Tuning a minibinder against a Nif11-like protein

The target is a Nif11-like leader peptide domain protein from Marinilabiliaceae.

Target sequence: MSIQNAKKFIELVKDNTAFRKEMYKVNGLEGLNKFLREKELTFSEDEFEEAYSLMMFKCQLAEEHDELENTVNLIKLVVV

Starting binder: NSNLSEAELRRKLIKEKLAEMFPRFSKLLRNFMRAAKKAAPKSKRARKIVKHLKRAMKEFPEIKKLAEKDAEKGFKKVKALVKRVFQKLDD

Computed backbone of the complex, before any changes:
């Protein structure tokens, strides 16, 4: 578990279409947690929010902010 | 309230999930539509994405109305729409 795992997960969902398509298939939070364990990318909810905050702080362009926000919203919609 | 039935607790939980999902999905649709429309003059794929997003933006208010009458059915339908939109964006 780590903030670095959460960051890597967010980056993979943003940049890797095959990984993103696998992630769409999970069912809720339990399904996501199983998927993350299989990929050895586990993190806590607090670690996810910290990673998101750090990544948002580093954005320099409006397009970077939008893309990151869309990525996180996609993740949160999947786990609802 | 310690007297809520199991069904009432589940309906309350579903309504809380919907309250989170609806604004997130609205924002995501607007952001993707803005990006797709910007690319549409020079991209056939972007023009197709605009069409898919327009269909979703038309369907979404009907799902929100349904959820007011039947939260569980609305929840199932919005989850299905979200998945469909994401799959179309990645085609």
């Amino acid at each position: 578990m780590s903030i670095q795992n959460a960051k890597k997960f967010i980056e993979l969902v943003k940049d890797n279409t095959a990984f993103r398509k696998e992630m769409y298939k999970v069912n809720g939070l339990e399904g996501l947690n199983k998927f993350l364990r299989e990929k050895e990318l586990t993190f806590s909810e607090d670690e996810f929010e910290e990673a998101y905050s750090l990544m948002m702080f580093k954005c320099q362009l409006a397009e970077e902010h939008d893309e990151l926000e869309n990525t996180v919203n996609l993740i949160k919609l999947v786990v609802v | 309230n310690s007297n809520l039935s199991e069904a009432e607790l589940r309906r309350k939980l579903i309504k809380e999930k919907l309250a989170e999902m609806f604004p997130r999905f609205s924002k995501l649709l607007r952001n993707f539509m803005r990006a797709a429309k910007k690319a549409a003059p020079k991209s056939k794929r972007a023009r197709k994405i605009v069409k898919h997003l327009k269909r979703a933006m038309k369907e979404f208010p009907e799902i929100k109305k349904l959820a007011e009458k039947d939260a569980e059915k609305g929840f199932k339908k919005v989850k299905a729409l979200v998945k469909r939109v994401f799959q179309k964006l990645d085609d």

All structures and binding changes here are computational predictions, not measurements.

Problem: The starting binder is our first reference, the design to beat. Its Leu28, in helix 1, packs against target Asn73 and Leu74. Is changing leucine 28 to lysine bad news for predicted binding?

Solution: Yes, very. The mutant has no reliable bound position, probably because a charge is poorly tolerated where leucine fits snugly.

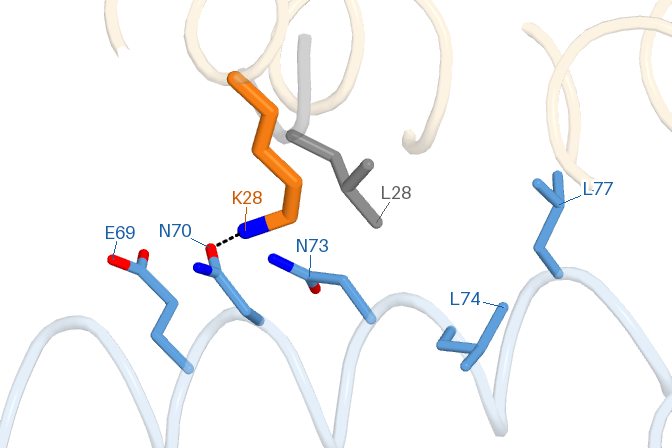
Leucine 28 to lysine near target Asn73 and Leu74, with the old side chain gray, the new orange and target residues blue. These views use one predicted model apiece and draw its polar contacts as dashes; the text goes by what most predictions agree on, which may be fewer bonds.

Problem: Binder Arg24, in helix 1, hydrogen-bonds to target Asn73 and lies along Lys76 and Leu77, despite sharing the lysine's charge. What does arginine 24 to asparagine do?

Solution: It weakens predicted binding. Asparagine only rests against Asn73, apparently too short to replace arginine's hydrogen bond and broad packing.

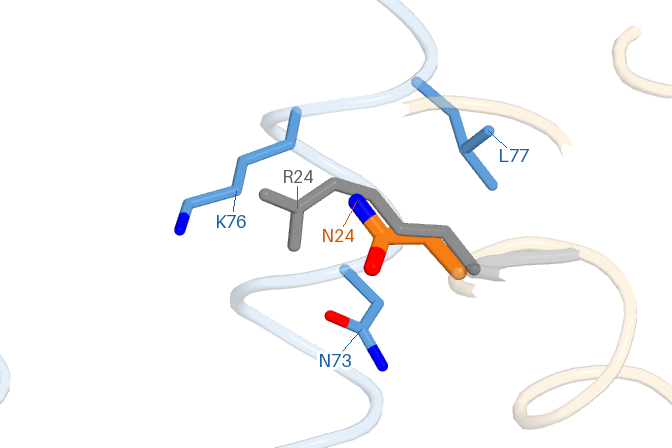
Arginine 24 to asparagine beside target Asn73, Lys76 and Leu77.

Problem: Binder Arg30, in helix 1, has no lasting target contact. Up, down or flat: predicted binding after arginine 30 to lysine?

Solution: Flat. Lysine keeps the charge and likewise stays clear of the target.

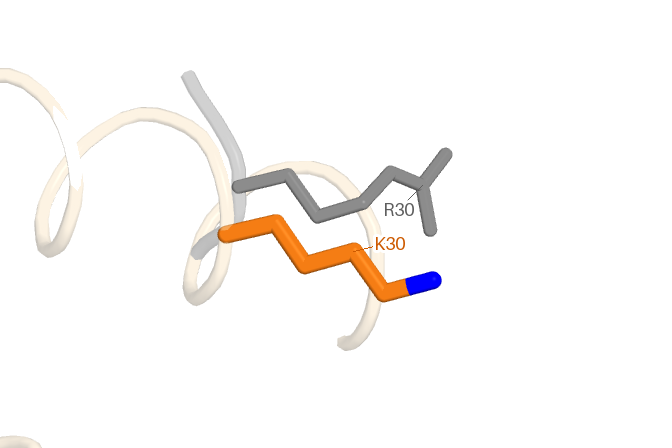
Arginine 30 to lysine, with no target residue nearby.

Problem: In binder helix 3, Gly74 makes no stable target contact, while Lys83 grazes target Tyr24, Val26 and Asn27. Is glycine 74 to alanine plus lysine 83 to arginine a predicted gain, a loss or neutral?

Solution: A gain, and this mutant becomes the reference. Arg83 hydrogen-bonds to the backbone of target Tyr24 and Val26, and binder Phe86 and Gln87 add contacts with Tyr24, though binder Arg34 loses its salt bridge to target Asp66. Arginine's forked tip suits backbone oxygens, while alanine may steady the helix, so either could be responsible.

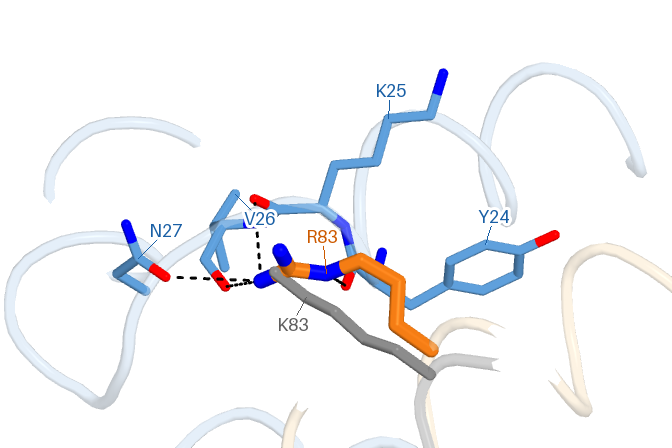
Lysine 83 to arginine beside target Tyr24, Val26 and Asn27.

Problem: In binder helix 1, Lys17 packs against target Val80, and Lys27 forms a salt bridge with target Glu69. Does predicted binding suffer from lysine 17 to methionine with lysine 27 to glutamate?

Solution: Yes. Methionine keeps the Val80 contact, but Glu27 puts a negative charge beside Glu69. Repulsion is the likely culprit, although neither substitution is tested alone.

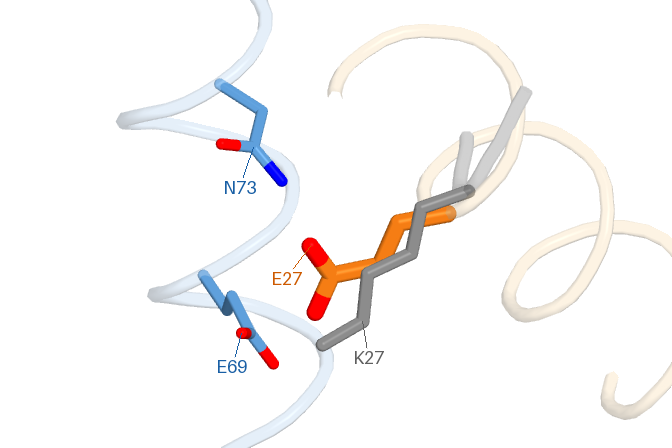
Lysine 27 to glutamate near target Glu69 and Asn73.

Problem: Binder Glu20, in helix 1, leans on target Val80. What does glutamate 20 to glycine do?

Solution: Nothing notable; predicted binding holds steady. The Val80 contact disappears and others reshuffle, suggesting that this side chain contributes little.

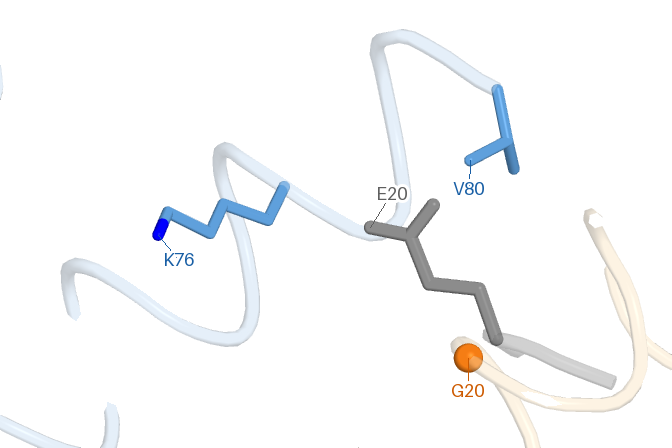
Glutamate 20 to glycine near target Lys76 and Val80.

Problem: Binder Phe32, in helix 1, only brushes target Asn70. Does phenylalanine 32 to methionine send predicted binding up, down or nowhere?

Solution: Up, giving a new reference. Methionine also just brushes Asn70, and binder Leu28 loses its contact with target Asn73, so the contacts don't explain the gain.

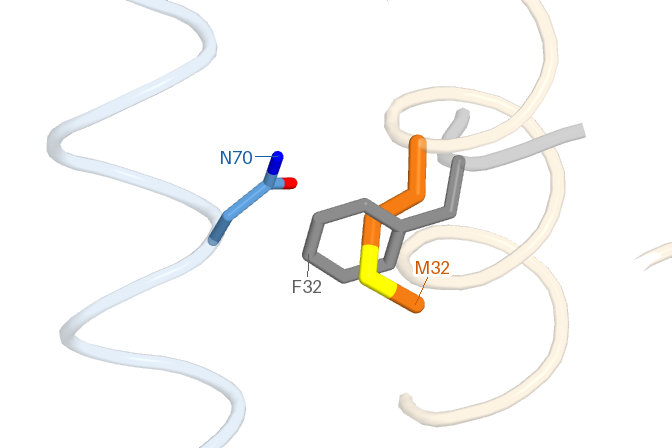
Phenylalanine 32 to methionine near target Asn70.

Problem: Binder Phe25, in helix 1, packs against target Leu77. How would you label phenylalanine 25 to tyrosine: gain, loss or neutral?

Solution: A large predicted loss. The ring still meets Leu77, so the added hydroxyl may be the trouble, a polar group in a tight, greasy space.

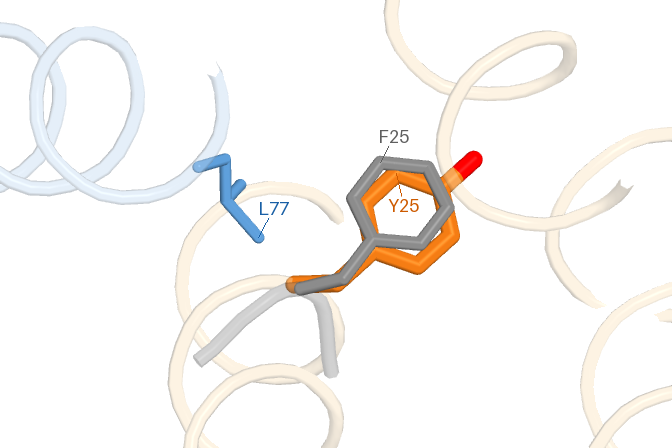
Phenylalanine 25 to tyrosine beside target Leu77.

Problem: Binder His52, in helix 2, has no persistent target contact. Is histidine 52 to valine bad for predicted binding?

Solution: No, it rises, and the mutant becomes the reference. Valine makes no lasting contact either, so any benefit is presumably indirect, perhaps through the binder's own fold.

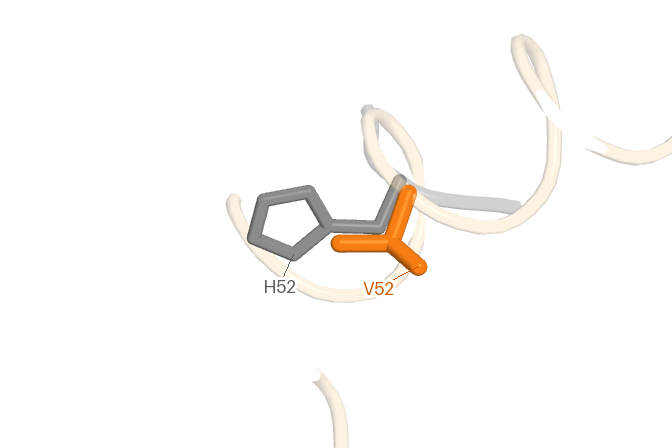
Histidine 52 to valine, with no target residue nearby.

Problem: Binder Lys27 still pairs with target Glu69. What does lysine 27 to asparagine do?

Solution: Predicted binding stays about level, and lysine stays in the reference. Asparagine hydrogen-bonds to Glu69, so a neutral polar partner seems as acceptable as a positive one.

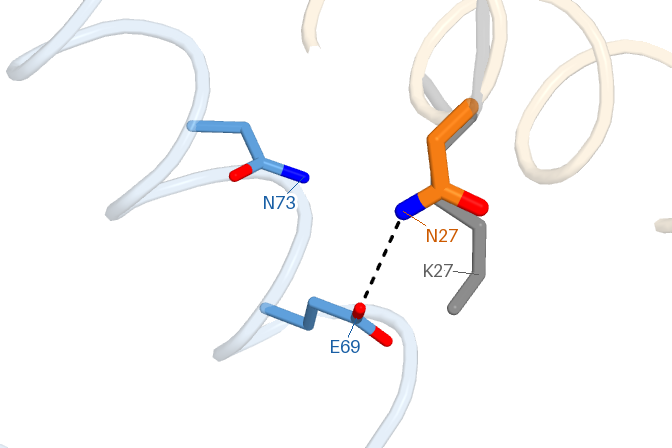
Lysine 27 to asparagine near target Glu69 and Asn73.

Problem: In the current reference, binder Glu20 only skims target Val80. Up, down or flat after glutamate 20 to phenylalanine?

Solution: Down, in the prediction. The ring packs against target Lys76 and Val80, but binder Arg24 loses its hydrogen bond to target Asn73. The extra bulk may disturb a more valuable neighbor.

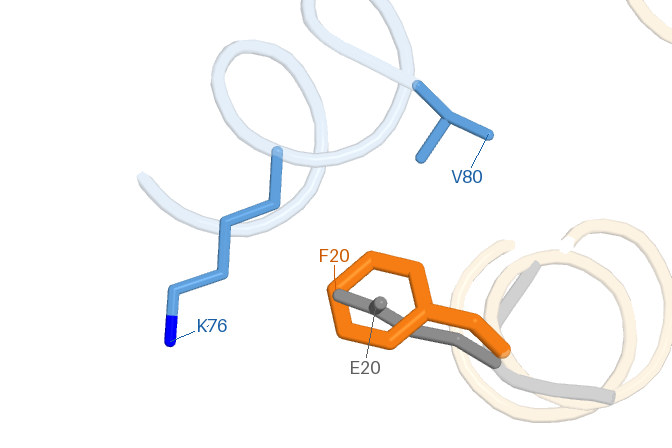
Glutamate 20 to phenylalanine beside target Lys76 and Val80.

Problem: Binder Asn31, in helix 1, hydrogen-bonds to target Asn70. Gain, loss or neutral for asparagine 31 to serine?

Solution: A predicted gain, and the new reference. Serine keeps the bond, and binder Leu28 regains its contact with target Asn73. The smaller side chain may let the helix settle more comfortably.

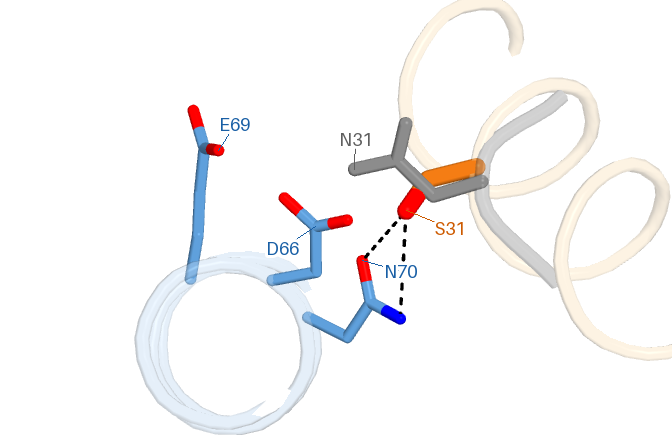
Asparagine 31 to serine near target Asp66, Glu69 and Asn70.

Problem: Binder Phe25 still sits against target Leu77. Does phenylalanine 25 to lysine hurt predicted binding?

Solution: Yes, severely, and no dependable docking arrangement emerges. Together with the tyrosine result, this suggests that the site rejects polar groups.

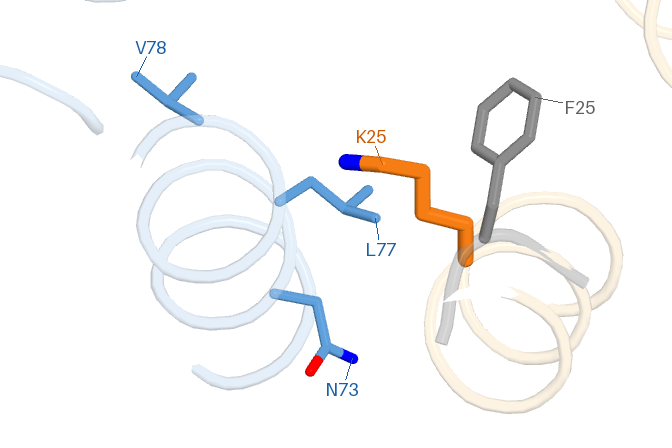
Phenylalanine 25 to lysine, overlaid on the reference pose near target Asn73, Leu77 and Val78.

Problem: Binder Arg34, in helix 1, now lacks a stable target contact, while Arg83 bonds to the backbone of target Tyr24 and Val26. What do arginine 34 to glutamate and arginine 83 to leucine do together?

Solution: They sharply weaken predicted binding. Glu34 finds no partner. Leu83 packs on Tyr24 but cannot make the backbone bonds, and binder Gln87 lets go of Tyr24. Those losses are a plausible cause, though the charge reversal at 34 could contribute.

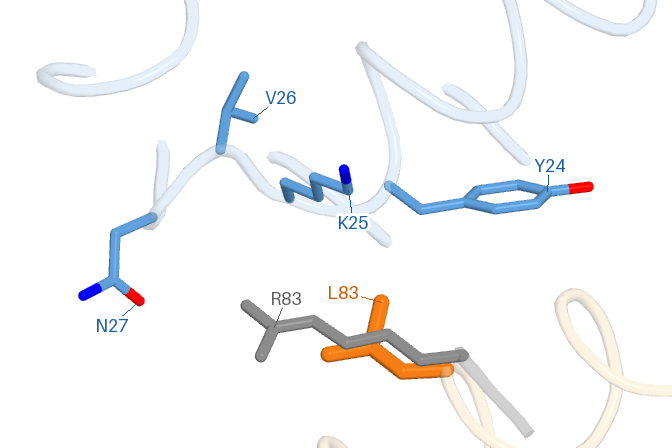
Arginine 83 to leucine beside target Tyr24, Val26 and Asn27.

Problem: Binder Leu28 packs against target Asn70 and Asn73. Binder Phe86, in helix 3, packs against target Tyr24 and Leu74, with a backbone hydrogen bond to Tyr24. Which way does predicted binding go after leucine 28 to arginine and phenylalanine 86 to leucine?

Solution: Far down, and the binder shifts position. Arg28 bonds to Asn73 but approaches the positive target Lys76, while Leu86 trades Leu74 for target Leu77 and Val78. Charge at 28 again looks unwelcome, but losing the ring may also matter.

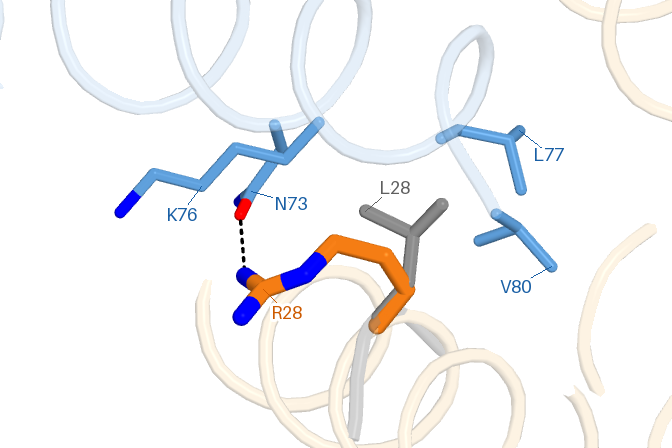
Leucine 28 to arginine near target Asn73, Lys76 and Leu77, with the old binder overlaid on the new pose.

Problem: Binder Arg24 still bonds to target Asn73. Binder Asp90, in helix 3, forms a salt bridge with target Arg20, hydrogen-bonds to Tyr24 and touches Thr17 and Lys21. Gain, loss or neutral for arginine 24 to lysine with aspartate 90 to tyrosine?

Solution: A large predicted loss. Lys24 merely grazes target Leu77. Tyr90 finds hydrogen bonds to target Arg20 and Thr71, but the salt bridge is gone. Both substitutions remove well-matched polar contacts, so either could be to blame.

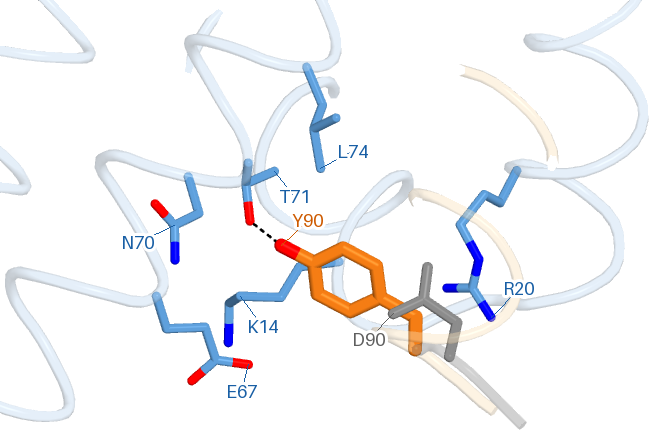
Aspartate 90 to tyrosine near target Lys14, Arg20 and Thr71, with the old binder overlaid on the new pose.

Problem: Binder Arg24 and Leu28 both contact target Asn73. Are arginine 24 to lysine and leucine 28 to phenylalanine bad news for predicted binding?

Solution: Yes, it falls steeply. Both leave Asn73, with Lys24 resting on target Lys76 and Leu77, and Phe28 on Leu74 and Leu77. Binder Met21 and Val82 lose hold of Leu77. The ring may crowd them out, though its effect cannot be separated from the lysine's.

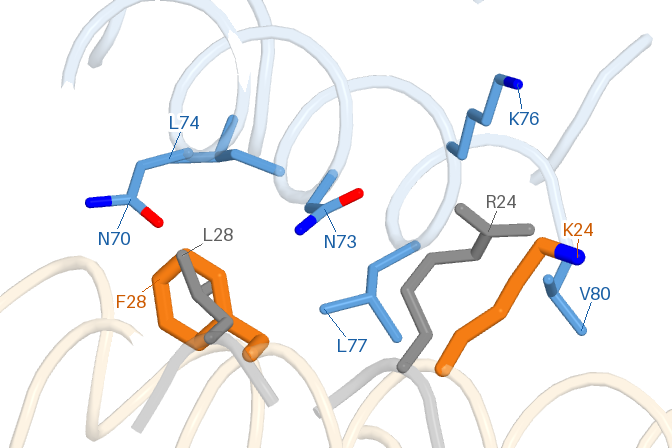
Arginine 24 to lysine and leucine 28 to phenylalanine near target Asn73, Leu74, Lys76 and Leu77.

Problem: Binder Glu20 rests against target Val80. What does glutamate 20 to arginine do?

Solution: Little; predicted binding is about unchanged. Arginine makes no lasting contact, and as with glycine, that seems to cost nothing.

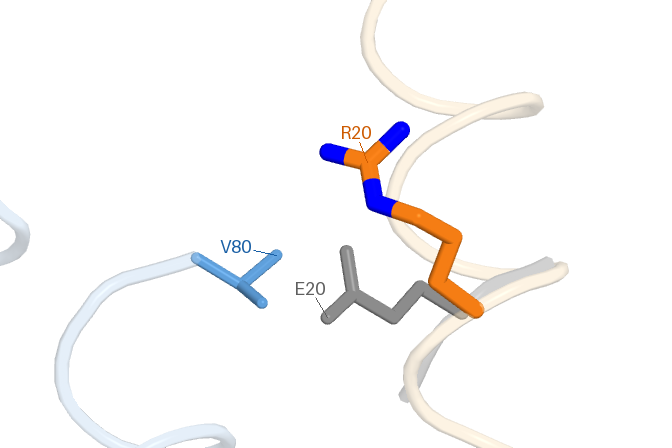
Glutamate 20 to arginine near target Val80.

The best design is the reference reached with serine 31, which also carries methionine 32, valine 52, alanine 74 and arginine 83. Its modelled interface is confident, and its predicted binding is far better than the starting binder's.

Final binder: NSNLSEAELRRKLIKEKLAEMFPRFSKLLRSMMRAAKKAAPKSKRARKIVKVLKRAMKEFPEIKKLAEKDAEKAFKKVKALVRRVFQKLDD

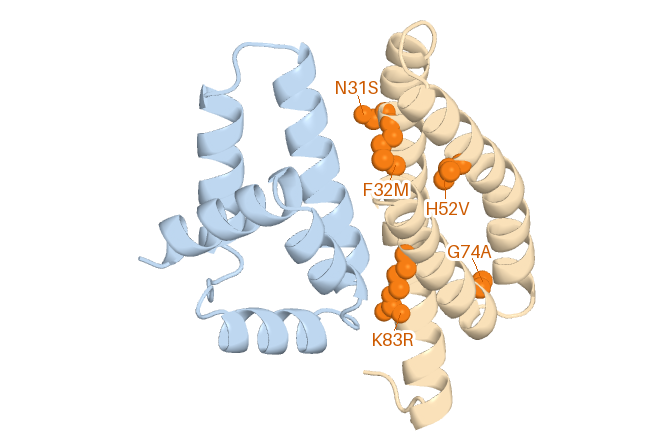
The final complex, with the target pale blue, the binder pale orange and the substituted side chains as orange spheres.

So what does this target want? The predictions favor a nonpolar center, with binder Met21, Phe25 and Val82 against target Leu77, Phe86 against Tyr24 and Leu74, and Leu28 against Asn70 and Asn73. Around it, they favor Arg24 reaching target Asn73, a small serine at 31 bonding to Asn70, and lysine or asparagine at 27 facing Glu69. On helix 3, they favor Arg83 at the backbone of target Tyr24 and Val26, and Asp90 paired with Arg20, though substitutions at 83, 86 and 90 appear only in pairs. Methionine 32 and valine 52 help for reasons the contacts leave open.

The predictions argue against polar groups at 25, positive charge at 28, a short side chain at 24 and a bulky ring at 20. Less certainly, they also disfavor a ring at 28 and negative charge at 27.